# Redesigning a minibinder for CopC, swap by swap

The target was CopC, the copper homeostasis periplasmic binding protein from Rhodoblastus.

Target sequence: MQEKLRRRTLVSVLSFCAMVESASAHAHLQSANPAPDSIVATAPQEVWIAFSEAVEPSMSAIEIVGVQGPVAATGKAYVDQAAPAALIVKLAQPLPAGAYETRWRCVGKDSHAMRGSYHFEVRP

Starting minibinder: VSEIEYVRSDDIVLYFYLDENGDLVIADDEDLEDFGMSPIRYPRSDPEYEPVLSRLRAMAAANAQ

Folding the sequences together gives this model.
């Protein structure tokens, strides 16, 4: 009886503490499409980045830069309300074959701002 | 053109100001020679103009402490 209570109590406490420690004060890139350092066969018509927390899209941005300079977008970056941590930008035209850099700025709902960049390639 | 205001957060600085047409301009600064990203613009007619400007000013006030 004593061993069962002790084991269950310890597990509960450890699980709670671990969950608290996983919280982040800053948005971090968790995944993206096209993914960082990837080679994609299909010309993308949009780029999205999933962050570790909900994003304030009005001050956040994604810009794609190719060999000939910045790639045109159809509008500002936005979030889908069903996935508020995913920042999306739609491209004016499908990306031609070549190397690209994604530059991003994320302002989280906590008002903290982060920026970064990564590369990908389109090779049909 | 209004006075340039700014928000400093972690390792980036956001600048914002009203241009000659009264449009809100938001730019990122990456060491002055930064070509990182194009400015975000909100014309006065954009329904997001006032909420975004208000949010930026509140954030800048918190910095200016």
């Amino acid at each position: 009886m004593q061993e069962k209570l002790r084991r269950r109590t310890l597990v509960s406490v450890l699980s709670f503490c671990a969950m608290v420690e996983s919280a982040s004060a800053h948005a971090h890139l968790q995944s993206a499409n096209p993914a960082p350092d990837s080679i994609v066969a299909t010309a993308p018509q949009e780029v999205w980045i999933a962050f570790s927390e909900a994003v304030e899209p009005s001050m956040s941005a994604i810009e794609i830069v190719g060999v000939q300079g910045p790639v045109a977008a159809t509008g500002k970056a936005y979030v889908d309300q069903a996935a508020p941590a995913a920042l999306i930008v739609k491209l004016a035209q499908p990306l031609p074959a070549g190397a690209y850099e994604t530059r991003w700025r994320c302002v989280g709902k906590d008002s903290h701002a982060m920026r970064g960049s990564y590369h990908f390639e389109v090779r049909p | 053109v209004s006075e340039i205001e700014y928000v400093r957060s972690d390792d980036i600085v956001l600048y914002f100001y009203l241009d000659e047409n009264g449009d809100l301009v938001i730019a990122d600064d990456e060491d002055l020679e930064d070509f990182g990203m194009s400015p975000i613009r909100y014309p006065r007619s954009d329904p997001e103009y006032e909420p975004v400007l208000s949010r930026l000013r509140a954030m800048a006030a918190a910095n200016a402490q």

Every structure and binding outcome here was computed, not measured.

## S38N/L56M/M59R

The binder's loop residue S38 hydrogen-bonded to target E63. In its second helix, L56 and M59 rested against CopC's own M59, the latter also reaching target S111. The three swaps left predicted binding about the same, so the start remained the working design.

R59 added a hydrogen bond to the target's S111 backbone, but N38 kept only its backbone bond to E63, and the pose shifted. Gains and losses may have cancelled.

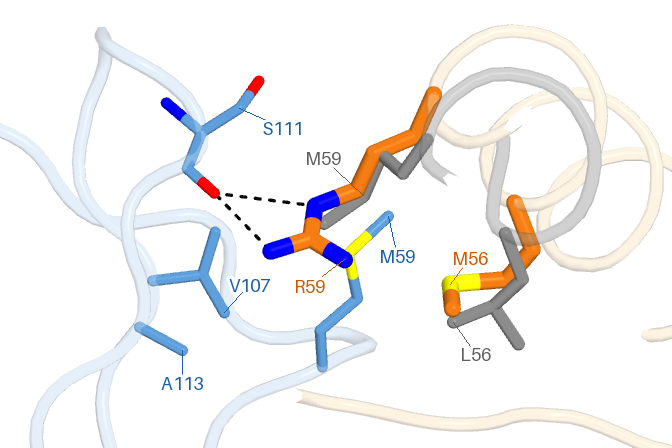
M59R and L56M near target M59 and S111, with old side chains gray, new ones orange and target residues blue. Dashes in these pictures mark polar contacts in a single prediction; the description keeps to bonds found in a majority of the models.

## D10E/I12M

Binder D10, in a loop, hydrogen-bonded to target H26, while I12 on strand 2 lay against target R105, A113 and R115. The pair was predicted to strengthen binding and entered the working design.

E10 only grazed H26, whereas M12 kept its neighbors and added target M114. Methionine's longer reach was the likelier benefit, though neither swap was tested alone.

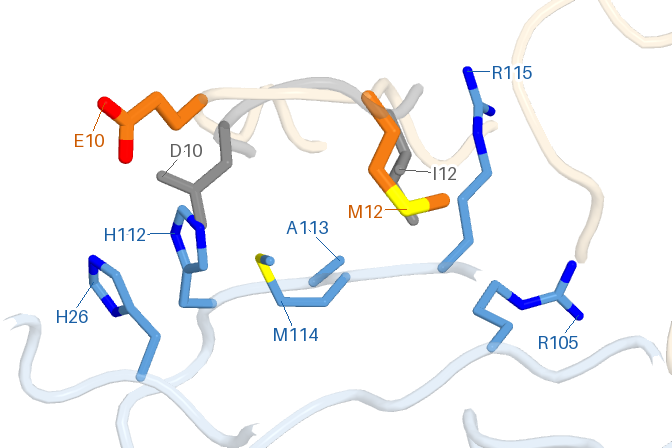
I12M and D10E beside target H26, R105, M114 and R115.

## E10D/I40V/Y42L

This variant reversed the swap at 10 and shrank two strand 4 residues: I40, which touched target M59, A61 and K76, and Y42, which touched S58 and K76. Predicted binding weakened, and the swaps were dropped.

D10 regained its H26 bond, but V40 made only glancing contacts, and L42 lost both K76 and tyrosine's hydrogen bond to the S58 backbone. The smaller side chains probably left this patch underfilled.

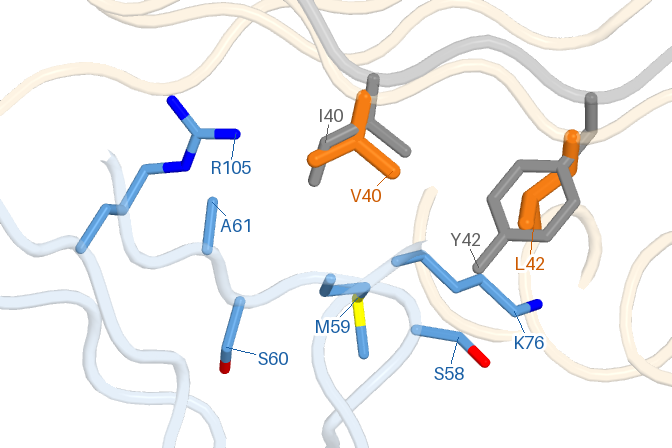
I40V and Y42L near target S58, M59, A61 and K76.

## D34G/M37L/V52T/A60V

Binder M37 reached from a loop to target A61, I62, R103 and W104. V52, in helix 2, brushed target S58 and M59, while D34 and A60 had no lasting contacts. Modelled binding strengthened, and all four swaps were kept.

L37 settled against target E63, R103, W104 and R105, T52's hydroxyl allowed a hydrogen bond to S58, and binder D31 gained a salt bridge to R105. Any of these could have helped.

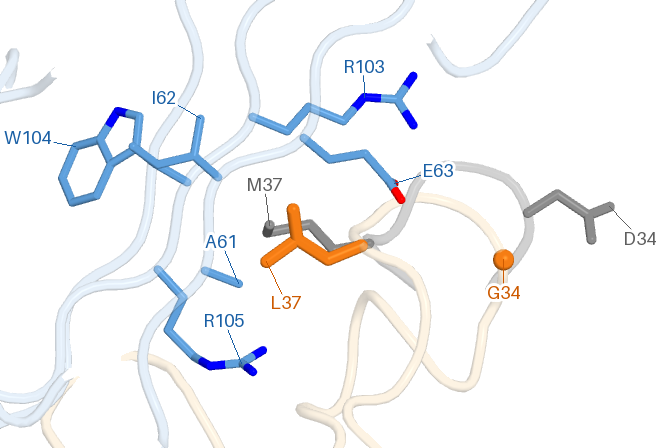
M37L and D34G with target E63, R103, W104 and R105.

## I26L/S38T/Y42E/L56K

I26, on binder strand 3, skimmed target S58, M59 and R105. S38 and Y42 bonded to target E63 and S58, respectively, and L56 leaned on target M59. The swaps were predicted to weaken binding sharply and were discarded.

No reliable pose emerged, so the new contacts were unknown. Putting charges where tyrosine and leucine had packed was a plausible cause.

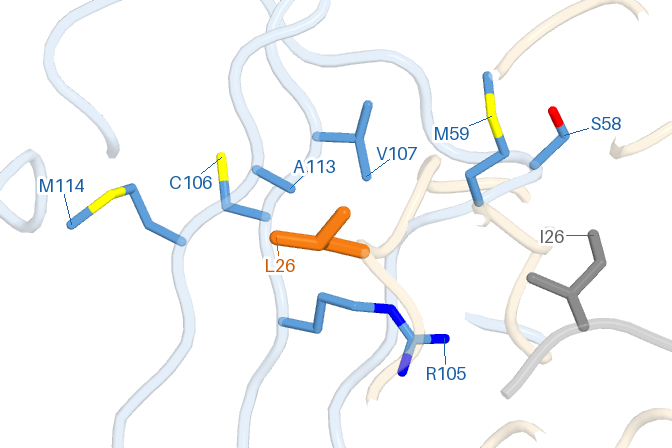
I26L laid onto the earlier design's pose, near target S58, M59 and R105.

## I40E/T52H/R55N

Binder I40 touched target M59 and K76, and T52 bonded to S58. R55, in helix 2, formed a salt bridge with target E56 and hydrogen bonds with K109 and S111. Predicted binding fell steeply, leaving the working design unchanged.

The binder could not be placed with confidence. Losing isoleucine's nonpolar surface and arginine's charge may both have hurt.

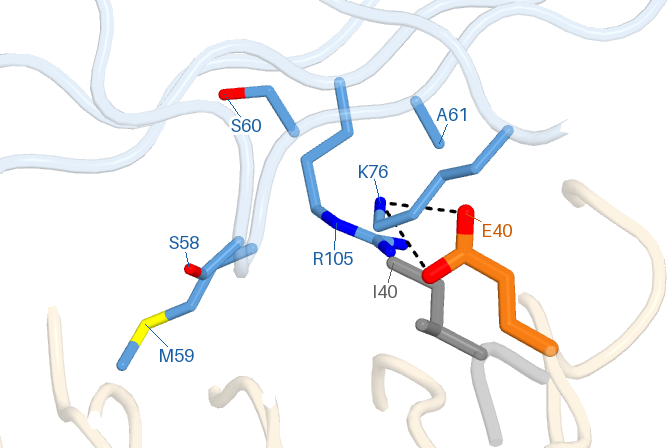
I40E beside target M59, A61 and K76.

## D31E/L37F/R41Y/T52H

Binder D31, in helix 1, paired with target R105, which L37 also touched. R41's backbone bonded to target K76, and T52 to S58. This variant was set aside with much weaker predicted binding.

Its pose was too uncertain to interpret. T52H had also appeared in the previous variant, making the bulkier histidine a suspect, but it was never isolated.

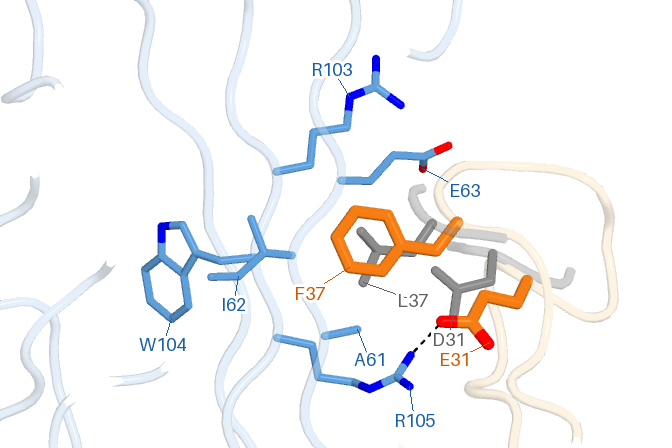
L37F and D31E near target R103, W104 and R105.

## S9A/E10M/E30L

S9, on binder strand 1, bonded to the target's A113 backbone, E10 grazed target H112 and M114, and E30 in helix 1 formed a salt bridge with R115. The swaps were predicted to weaken binding and were not kept.

M10 reached target H26, but A9 lost the hydrogen bond and L30 the salt bridge. Binder D11's backbone bond to R115 vanished too. Nonpolar contact apparently could not replace these polar links.

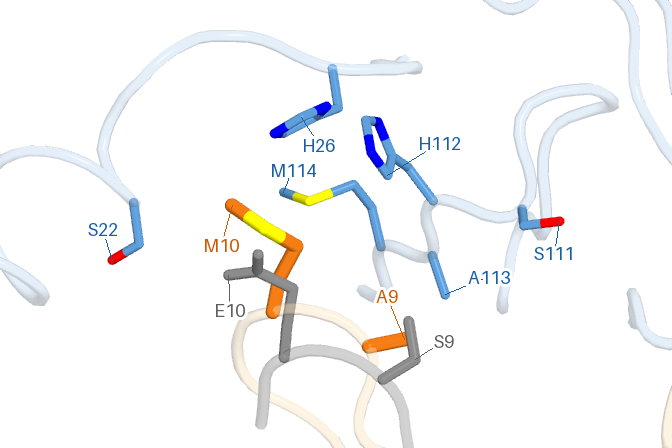
E10M and S9A with target H26, S111 and A113.

## S9T/V13I

Binder S9 held its bond to target A113, while V13 on strand 2 had no stable target partner. Predicted binding was essentially unchanged, and the working design stood.

T9 barely reached A113, I13 stayed out of contact, and T52's bond to target S58 disappeared, suggesting that neither hydrogen bond was indispensable.

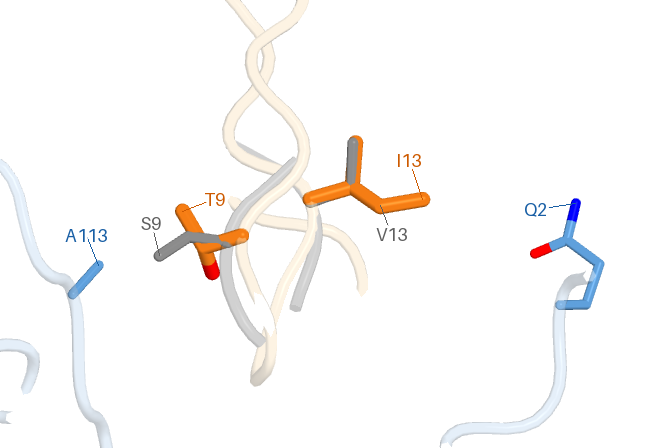
S9T and V13I with target Q2 and A113, the old binder laid onto the new pose.

## E5Y/E10D/M59L

Binder E5, on strand 1, made no steady contact, E10 brushed target H112 and M114, and binder M59 lay against target M59 and S111. Computed binding weakened, so none of the swaps carried forward.

Y5 stayed unengaged, D10 bonded to target H26, and L59 kept methionine's partners. These contacts did not explain the decline.

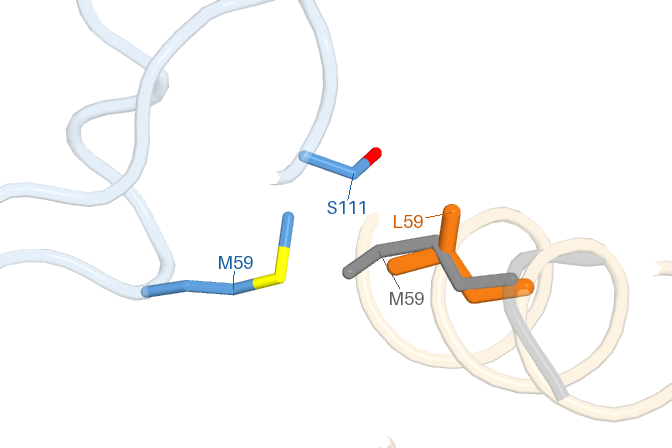
M59L beside target M59 and S111, the old binder laid onto the new pose.

## S9T/E33R/F35E

The swap at S9, partner of target A113, returned alongside changes to E33, an unengaged helix 1 residue, and F35, a loop residue skimming target R103. Together they were predicted to strengthen binding and joined the working design.

T9 grazed target S111 and A113, R33 found no partner, and E35 still only skimmed R103. Since S9T had brought no gain with V13I, the other swaps may have mattered, but the contacts showed no reason.

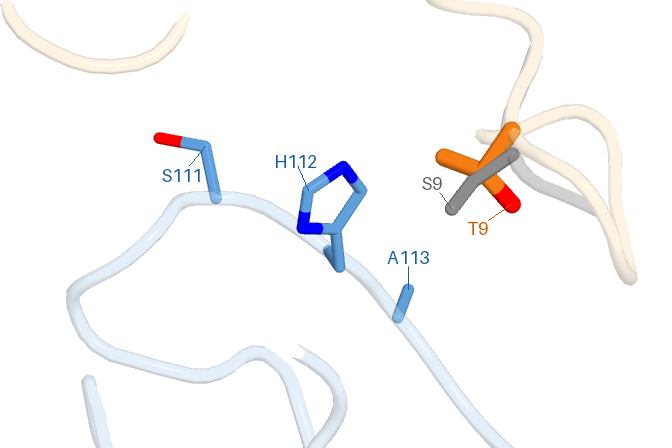
S9T near target S111, H112 and A113.

## D11G/L37I/Y42W/D46Q

Among the binder's loop residues, D11 bonded through its backbone to target R115, L37 touched E63 and R103 through R105, and D46 grazed K76. Y42 lay against target S58 and K76. Binding was predicted to weaken, and the variant was dropped.

G11 and W42 preserved the old contacts, Q46 had none, and I37 traded target R105 for A61. Isoleucine's branching might have fitted less well than leucine's.

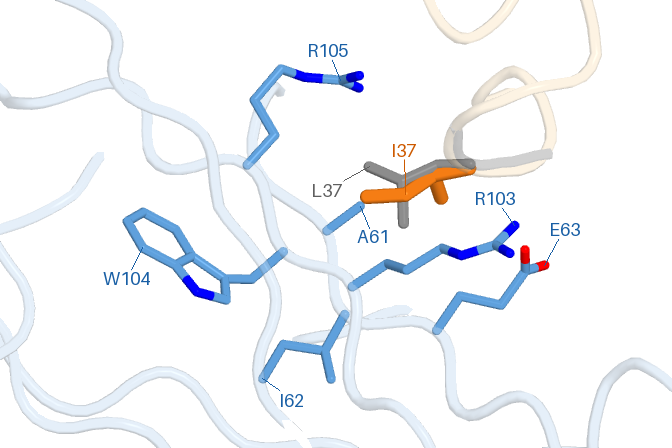
L37I among target A61, E63, W104 and R105.

## T9Y/E48A/N63A

Binder T9 lightly touched target S111 and A113, while E48 and N63 in helix 2 lacked steady contacts. Predicted binding strengthened, and this became the working design.

Y9 bonded to the target's S111 backbone and lay against H112 and A113. Binder T52 and R55 also regained bonds to target S58 and S111. Tyrosine's ring and hydroxyl plausibly reached what threonine could not, although the helix-favoring alanines may have contributed.

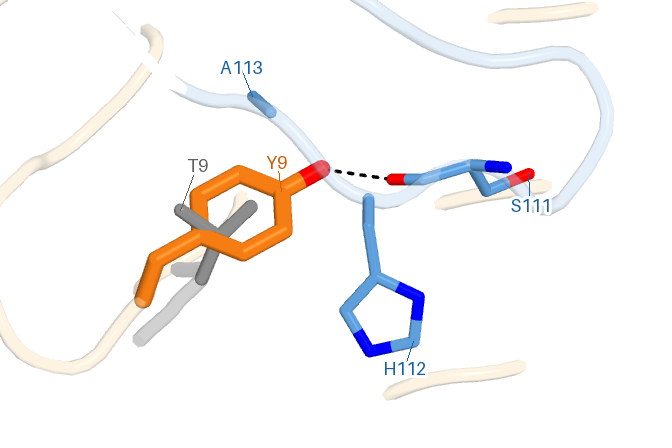
T9Y beside target S111, H112 and A113.

## M12S/E35Y/D46K

Binder M12 nestled among target R105, A113, M114 and R115, while E35 and D46 brushed R103 and K76, respectively. A large predicted loss of binding ruled these swaps out.

S12 hydrogen-bonded to R115 but gave up methionine's packing, and neither Y35 nor K46 held a contact. Binder D11 also lost its R115 bond, and I40 its contact with K76. The space left at 12 was the likeliest cause.

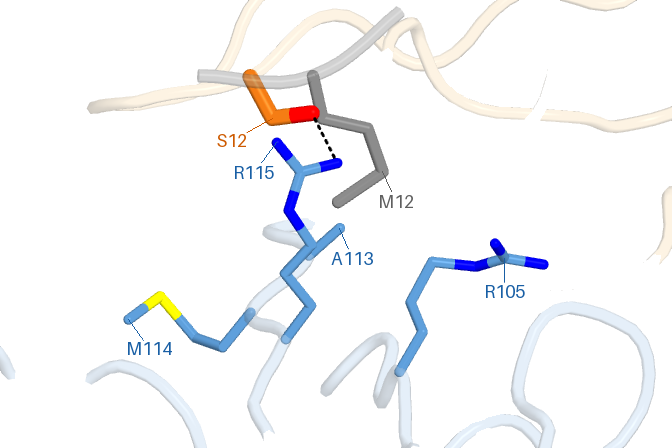
M12S with target R105, A113, M114 and R115.

## D11N/D31L/E35Q/Y42H

Binder D11 bonded to target R115, D31 paired with R105, E35 grazed R103, and Y42 touched S58 and K76. The variant was predicted to bind more weakly and was not adopted.

N11 and H42 kept their contacts, and Q35 gained a backbone bond to R103 as binder G36 lost one. L31 abandoned the salt bridge, and binder R55 came near the like-charged target K109, so poorer electrostatics probably contributed.

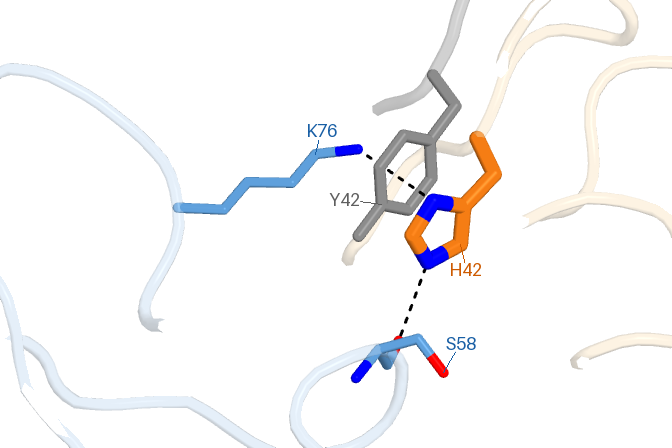
Y42H beside target S58 and K76.

## Y9I/I26G/S38T/M59I

Binder Y9 and S38 bonded to target S111 and E63, respectively. I26 skimmed target S58, M59 and R105, and binder M59 touched target M59 and S111. Predicted binding weakened greatly, and the working design stayed.

The pose shifted and I9 lost the S111 bond, while T38 and I59 kept their partners. Glycine at 26 may also have destabilized the binder's sheet.

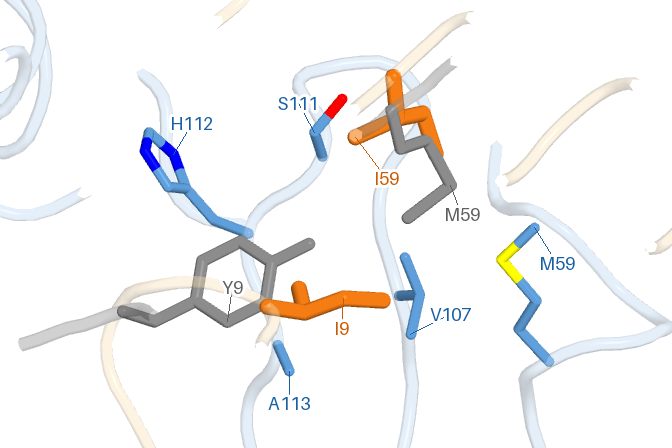
Y9I and M59I near target M59, S111, H112 and A113, the old binder laid onto the new pose.

## What the predictions favor

The best design was the one made by T9Y/E48A/N63A, with far stronger predicted binding than the start. In all, it carried S9Y/D10E/I12M/E33R/D34G/F35E/M37L/E48A/V52T/A60V/N63A.

Final sequence: VSEIEYVRYEDMVLYFYLDENGDLVIADDEDLRGEGLSPIRYPRSDPAYEPTLSRLRAMVAAAAQ

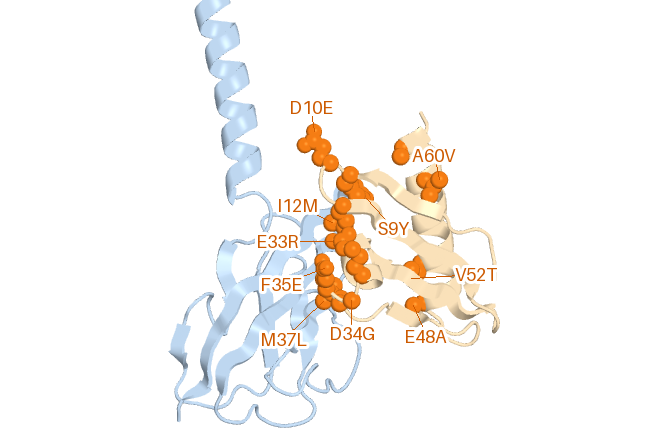
The final complex, with CopC pale blue, the binder pale orange and side chains that differ from the start as orange spheres.

Because swaps always came in groups, preferences at single positions are inferences. The predictions favor an acidic binder patch, D28 through D31, facing target R105 and R115. Beside it, they favor a long nonpolar side chain at 12, leucine at 14 and 37, and tyrosine at 9 to reach target S111 through A113.

Around target S58, M59 and K76, they favor packing from binder I40, Y42, L56 and M59, with a small polar residue at 52 and arginine at 55 opposite target E56. Backbone hydrogen bonds from binder positions 11, 36, 38 and 41 complete the interface.

The changes to avoid are those seen in variants with weaker predicted binding: shrinking 12, 26 or 40, charging 40, 42 or 56, placing histidine at 52, and replacing the acids at 30 or 31 with leucine.